The target is invasion associated locus B protein from Alphaproteobacteria. Its binding site spans a set of strands, the adjoining loops and a helical stretch near the N-terminus.

Target sequence: MHVNGHALRRLASCIGLGLYHSTALAQVAELQPTEEVFSDWRVLCQSAAQSTVCQMVQSVAVREDGPPVFLLSVSTDEDTGQSYAVMTVPVGVYLAPGIELNVDKRRPFKVLYEVCDQLGCHAGFRMDGDVLSAFRKGLEVRVRVWTARDKAVDFPVSLYGFTAAYERLS

The starting design is an 83-residue minibinder that meets this site mainly through a helix and several strands.

Starting sequence: EEIKDPKLNLLYDSKNMTVWLFQYRKGGKIYLIFIVRFRDKNGKINEEVYLAPPPENKFEVVHTISSFFLLLFKRFGEPPFFR

Backbone model:
């Protein structure tokens, strides 16, 4: 059951300013997600009123029935054309080595964490140049996340559908 | 069913806008409500409320928040999170 529009407007007024003298002008909108599947990648677009933005995502679970332990999201800044990738892992990982990525037989590279919050630890990198070329040409990214100083978990991220999804972003 | 575990978090606060996330549980699902307060071109303060589809897990919350901020930054011209 969802909170109705009257309750949402009352909540917004209470949270927004506590001293609101006018209850007019609070507007309620529903976010309108869409999804397109490109093999192993999903392009998720979010729309509200006048705007739409899209990201391509893949999530990985270590166990078949377990919760996801890794999210990789790629988006493109429409003003600059620069694409960015953000990885998210659960809180509690060993931070110092960052996350290691290895596309097929290429040389691995590391991405340092930037911030952890209640939703996870996040690490970002620019998706351009040789990295983008590797992702578009590759079959698989091997991802390594350290869980302790001397322990890591490796898992694959498929690149099947990456290029098609990436071109849909723009 | 009864609303449980209400939490209100400030997610973003800049000269141009403030974004709050209200989350709660109902019927075993997590509900996310974004509250955006911003100054329009006339200098007036406006508020908008956005209802998100209930996420199924914590990483879907991350994605929902991320995509919402991309929408806001596109609309208001603020830079994206990672450069």
């Amino acid at each position: 059951m969802h909170v109705n529009g009257h309750a949402l407007r009352r909540l917004a007024s209470c949270i927004g300013l506590g001293l609101y003298h006018s209850t007019a002008l609070a507007q309620v909108a529903e976010l309108q997600p869409t999804e397109e599947v490109f093999s192993d990648w999903r392009v998720l677009c979010q729309s509200a009123a006048q705007s739409t933005v899209c990201q391509m995502v893949q999530s990985v679970a270590v166990r078949e029935d377990g919760p996801p332990v890794f999210l990789l999201s790629v988006s493109t800044d429409e003003d600059t054309g620069q694409s960015y990738a953000v990885m998210t892992v659960p809180v509690g990982v060993y931070l110092a080595p960052g996350i290691e990525l290895n596309v097929d037989k290429r040389r691995p590279f590391k991405v340092l964490y930037e911030v952890c919050d209640q939703l996870g630890c996040h690490a970002g990198f620019r998706m351009d140049g040789d990295v983008l070329s590797a992702f578009r040409k590759g079959l698989e990214v091997r991802v390594r996340v350290w869980t302790a100083r001397d322990k890591a978990v490796d898992f694959p991220v498929s690149l099947y559908g990456f290029t098609a999804a990436y071109e849909r972003l723009s | 069913e009864e609303i449980k575990d209400p939490k209100l978090n400030l997610l973003y606060d800049s000269k141009n806008m403030t974004v709050w996330l209200f989350q709660y549980r109902k019927g075993g699902k997590i509900y996310l409500i974004f509250i955006v307060r911003f100054r329009d071109k006339n200098g007036k303060i406006n508020e908008e409320v956005y209802l998100a589809p209930p996420p199924e897990n914590k990483f879907e919350v991350v994605h929902t928040i991320s995509s919402f901020f991309l929408l806001l930054f596109k609309r208001f011209g603020e830079p994206p999170f990672f450069r």

Every structure and binding outcome here is a computed prediction, with no laboratory measurement behind it. Each trial mutates the current lead, the best design so far, and is compared with it.

## Trial 1: L71I

Problem: Can isoleucine stand in for leucine in the binder's helix, as L71I?

Solution: The mutation is predicted to weaken binding and is dropped. Leucine rests against target Q46, S51, T52 and V53, whereas the variant cannot be placed reliably. Branching close to the backbone may suit this spot poorly.

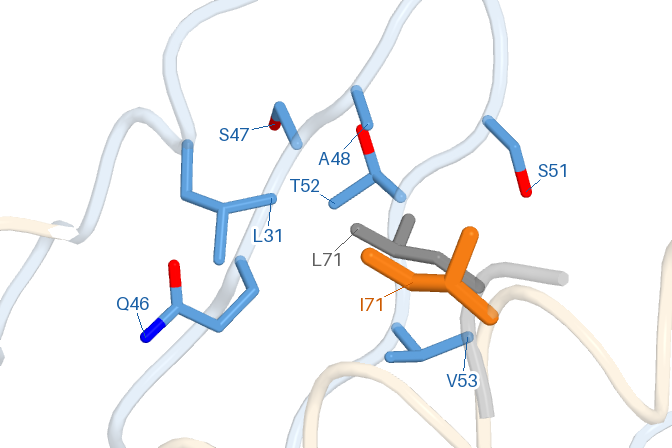
L71I beside target Q46, S51, T52 and V53, with the old side chain gray, the new one orange and target residues blue. The close-ups each come from a single predicted structure, whose polar contacts are dashed; some don't hold up in repeat predictions, and the text doesn't count them.

## Trial 2: L51K, H63E, S66H

Problem: What follows from combining L51K in the binder's fourth strand with H63E and S66H in its helix?

Solution: The trio is predicted to strengthen binding greatly, and this becomes the current lead. Binder K51 keeps the backbone hydrogen bonds to target A29 and L31 and still touches E30, but leaves L8 and V28. Binder E63 retains target L44 and V57, adding a salt bridge to R42, contact with L71 and a backbone hydrogen bond to Q55. Binder H66 trades serine's hydrogen bond to target Q55 for contact with V86. This trial alone cannot divide the credit.

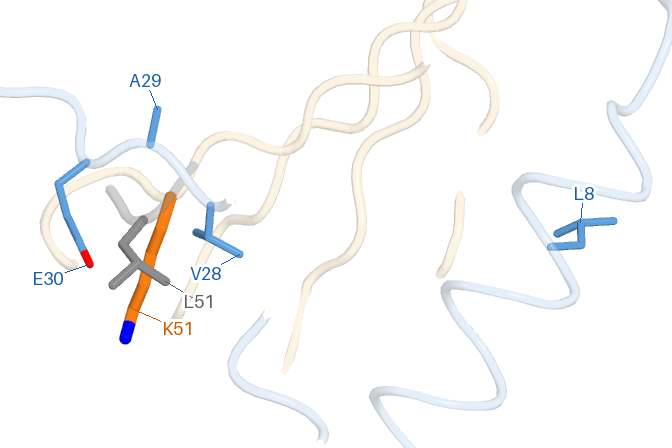
L51K with target L8, V28, A29 and E30.

## Trial 3: E63H

Problem: What if E63H returns that helix position to histidine?

Solution: The calculation strongly disfavors it, so glutamate stays. No trustworthy complex emerges. Mostly neutral histidine is a poor partner for target R42, which suggests that the salt bridge matters in the current lead.

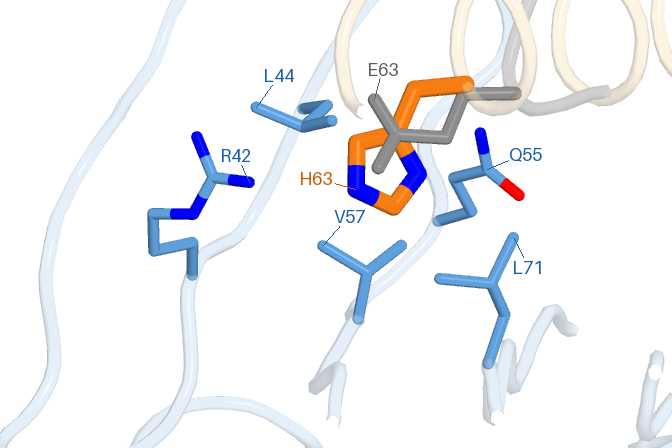
E63H with target R42, L44, Q55 and V57.

## Trial 4: L8Y

Problem: How does an aromatic ring fare in the binder's first strand, as L8Y?

Solution: Predicted binding is about the same, and the current lead stands. The binder shifts, but neither side chain holds a lasting contact with the target.

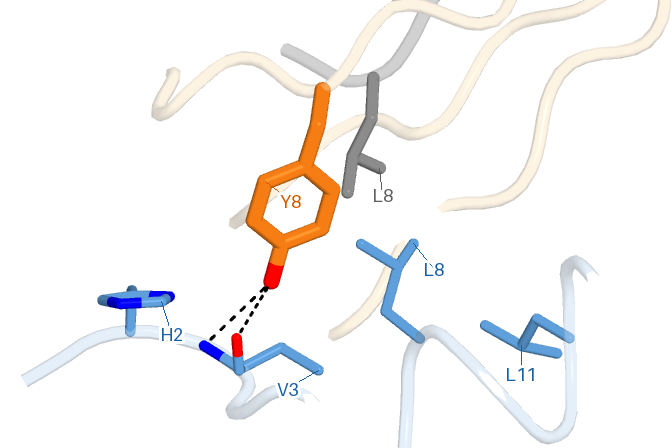
L8Y near target H2, V3, L8 and L11.

## Trial 5: F59D

Problem: What does F59D, exchanging a ring for a small acid, do in the binder's helix?

Solution: It is predicted to impair binding severely and is discarded. Phenylalanine nestles among target P68, V69, F70, L71, T88 and V89. Aspartate keeps only P68 and hydrogen-bonds to target S59, while the binder moves and its K58 loses target Q118 and L119. A short, charged group probably cannot fill this largely nonpolar pocket.

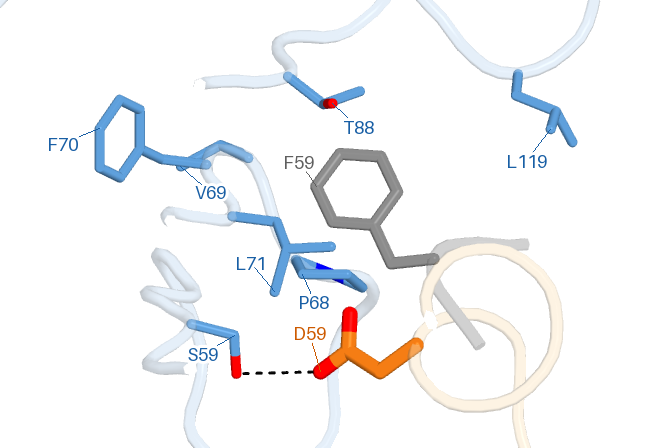
F59D with target S59, P68, F70 and L71.

## Trial 6: I35V, E63Q, L71V

Problem: How do I35V in the binder's third strand and E63Q and L71V in its helix fare together?

Solution: The set is computed to be unfavorable and is not kept. Binder V35 newly touches target L11, and V71 adds target A48 to leucine's contacts. Binder Q63 loses target L44 and replaces the R42 salt bridge with a hydrogen bond. The missing charge is a plausible cause, though no mutation is isolated.

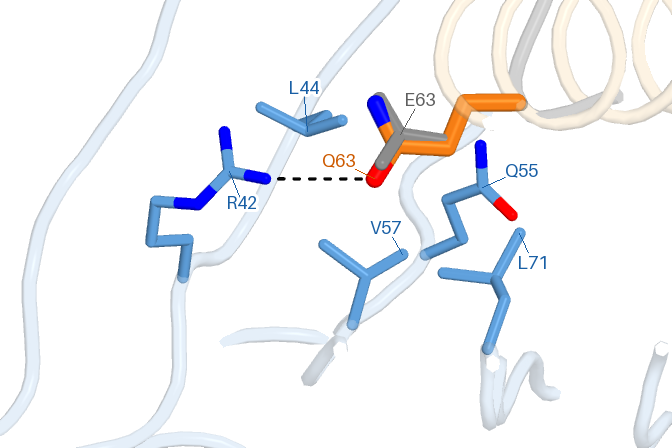
E63Q with target R42, L44, Q55 and V57.

## Trial 7: D13N

Problem: Does removing a charge from the binder's first strand, by D13N, matter?

Solution: The calculation is essentially indifferent, and aspartate remains. Neither residue engages the target consistently.

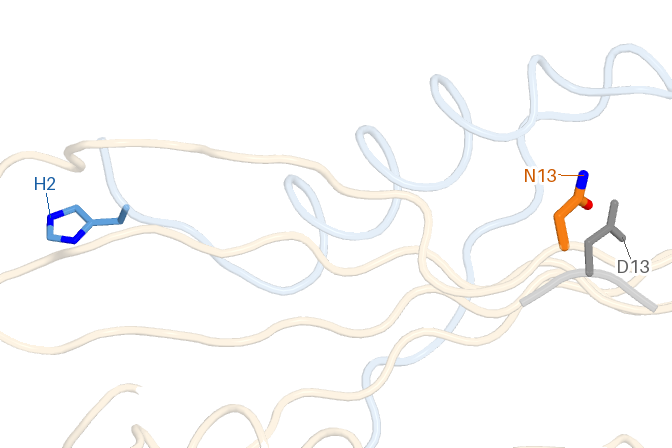
D13N with target H2.

## Trial 8: V61A

Problem: What happens when V61A trims a side chain on the binder's helix?

Solution: The variant is predicted to bind more tightly and becomes the current lead. Valine leans on target L119, while alanine has no persistent partner, so the contacts do not explain the gain. Alanine's greater preference for helices may contribute.

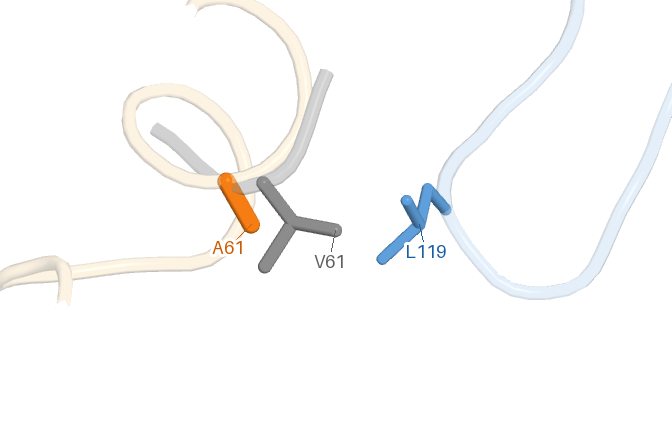
V61A with target L119.

## Trial 9: K51M

Problem: How does K51M, similar in length but uncharged, affect the binder's fourth strand?

Solution: The variant is predicted to bind more weakly, so lysine stays. The backbone bonds to target A29 and L31 survive, but contact with E30 goes. Lysine's positive charge may suit that acidic neighbor better.

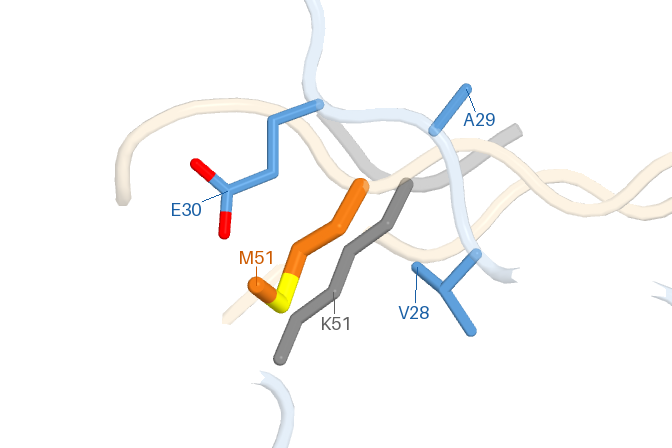
K51M with target V28, A29 and E30.

## Trial 10: V62I

Problem: What does one more carbon do in the binder's helix, as V62I?

Solution: It is disfavored by the calculation and set aside. Isoleucine keeps valine's contacts with target L71 and L119 but loses T88, and binder F59 loses target V89 and P90. The added bulk may unsettle the nearby ring.

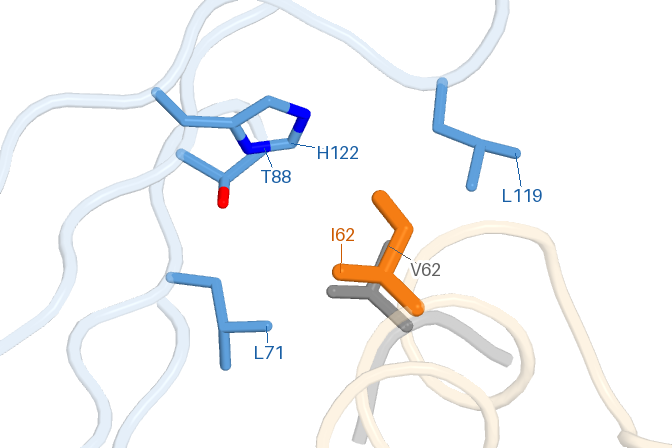
V62I with target L71, T88, L119 and H122.

## Trial 11: L8I

Problem: Does side-chain branching count in the binder's first strand, with L8I?

Solution: Computed binding hardly changes, and the current lead is retained. Leucine only grazes target L11, A12 and I15. Isoleucine settles against I15, to no evident benefit.

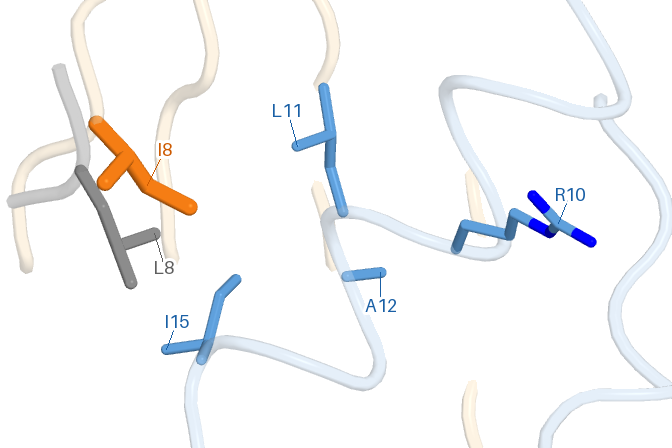
L8I with target L11, A12 and I15.

## Trial 12: E63Y

Problem: How does tyrosine serve in the binder's helix, as E63Y?

Solution: It is predicted to weaken binding sharply and is rejected. The variant has no dependable placement from which to read contacts. Tyrosine cannot reproduce glutamate's salt bridge to target R42, and its ring may also crowd the site.

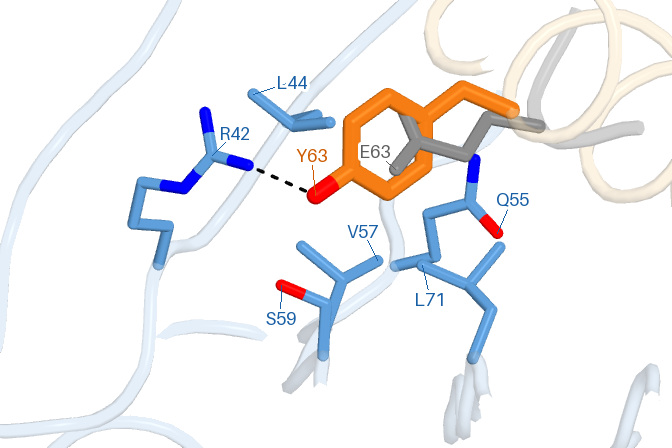
E63Y with target R42, L44, Q55 and V57.

## Trial 13: L8W, A52H, L71H

Problem: What comes of adding rings to the binder through L8W in the first strand, A52H in the fourth and L71H in the helix?

Solution: The combination is computed to be highly unfavorable, and none of it is kept. Binder W8 loses leucine's faint contacts, and H52 brushes target Q46 where alanine brushed L31. Binder H71 merely skims target V53, giving up Q46 and S51. The binder shifts, and its V49 loses the backbone pairing with target A29. No single mutation can be blamed.

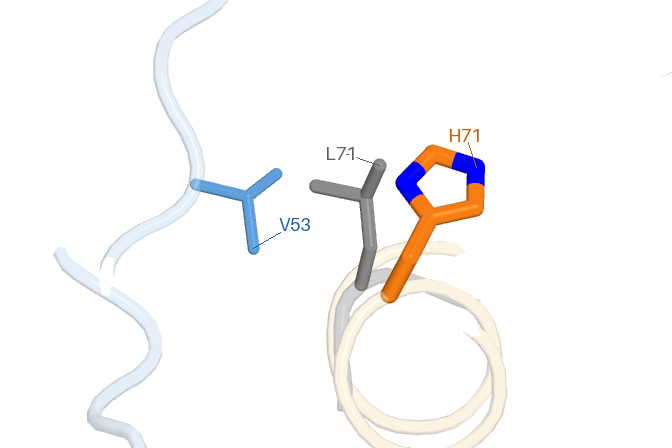
L71H with target V53, the old binder laid onto the new pose.

## Trial 14: V62L

Problem: Leucine generally suits helices, so what does V62L do in the binder's helix?

Solution: It is predicted to impair binding, and valine stays. Leucine holds target L119 but loses L71 and T88. The binder repositions, and its F59 loses target T88, V89 and P90. As with isoleucine, extra size seems to disturb the neighboring pocket.

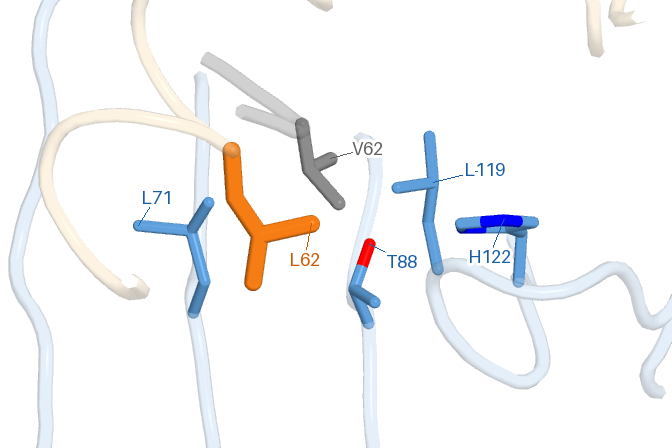
V62L with target L71, T88, L119 and H122.

## Trial 15: F73R

Problem: What if F73R replaces a ring on the binder's helix with a positive charge?

Solution: The mutation is predicted to improve binding and joins the current lead. Phenylalanine has no stable target contact, whereas arginine forms a salt bridge with target D77, the likely source of the gain. Binder K74 also gains a hydrogen bond to the backbone of target T52, and binder V62 reaches target H122.

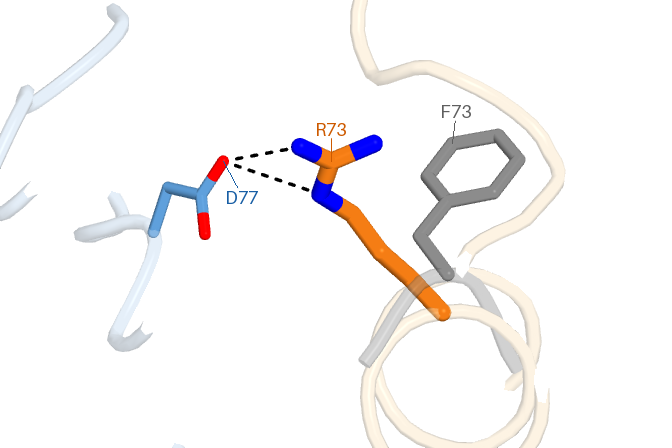
F73R with target D77.

## Trial 16: A52E, L71F, R73K

Problem: How does the binder respond to A52E in its fourth strand with L71F and R73K in its helix?

Solution: The calculation strongly disfavors the set, so the current lead stands. Binder E52 meets target L31 more fully than alanine and hydrogen-bonds to Q46, while binder K73 preserves the bridge to target D77. Binder F71 keeps target A48 but loses Q46, S51 and V53. A poorly fitting ring could be responsible, but the mutations are not separated.

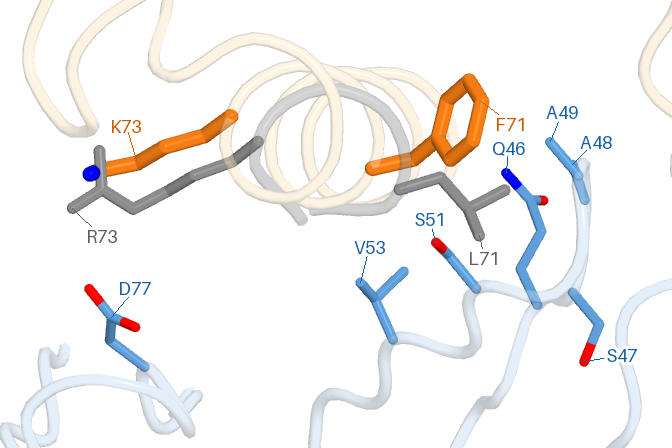
L71F and R73K with target Q46, A48, V53 and D77.

## What the target wants

The best design overall comes from trial 15. It carries L51K, V61A, H63E, S66H and F73R, and is predicted to bind far more tightly than the start.

Final sequence: EEIKDPKLNLLYDSKNMTVWLFQYRKGGKIYLIFIVRFRDKNGKINEEVYKAPPPENKFEAVETIHSFFLLLRKRFGEPPFFR

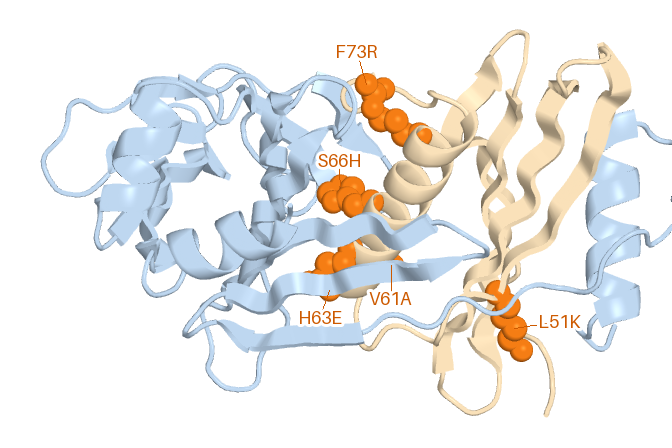
The whole final complex, with the target pale blue, the binder pale orange and side chains that differ from the start as orange spheres.

The predictions favor a binder helix with closely fitted nonpolar side chains. Phenylalanine at 59 fills the pocket around target F70, L71 and T88, valine at 62 sits beside it, and leucine at 71 lies against target Q46 and V53. Alanine is preferred to valine at binder position 61.

They also favor complementary charges: glutamate at binder position 63 for target R42, and arginine at 73 for target D77. Binder V49 and K51 pair with the target backbone at A29 and L31, with lysine preferred to methionine at 51. Binder H66 touches target V86, though its own contribution is untested.

The calculations argue against an acid at binder position 59, larger side chains at 62 and loss of the negative charge at 63. Every variant replacing binder L71 is also disfavored, although only isoleucine is tested alone. The single mutations at binder positions 8 and 13 leave predicted binding about where it is.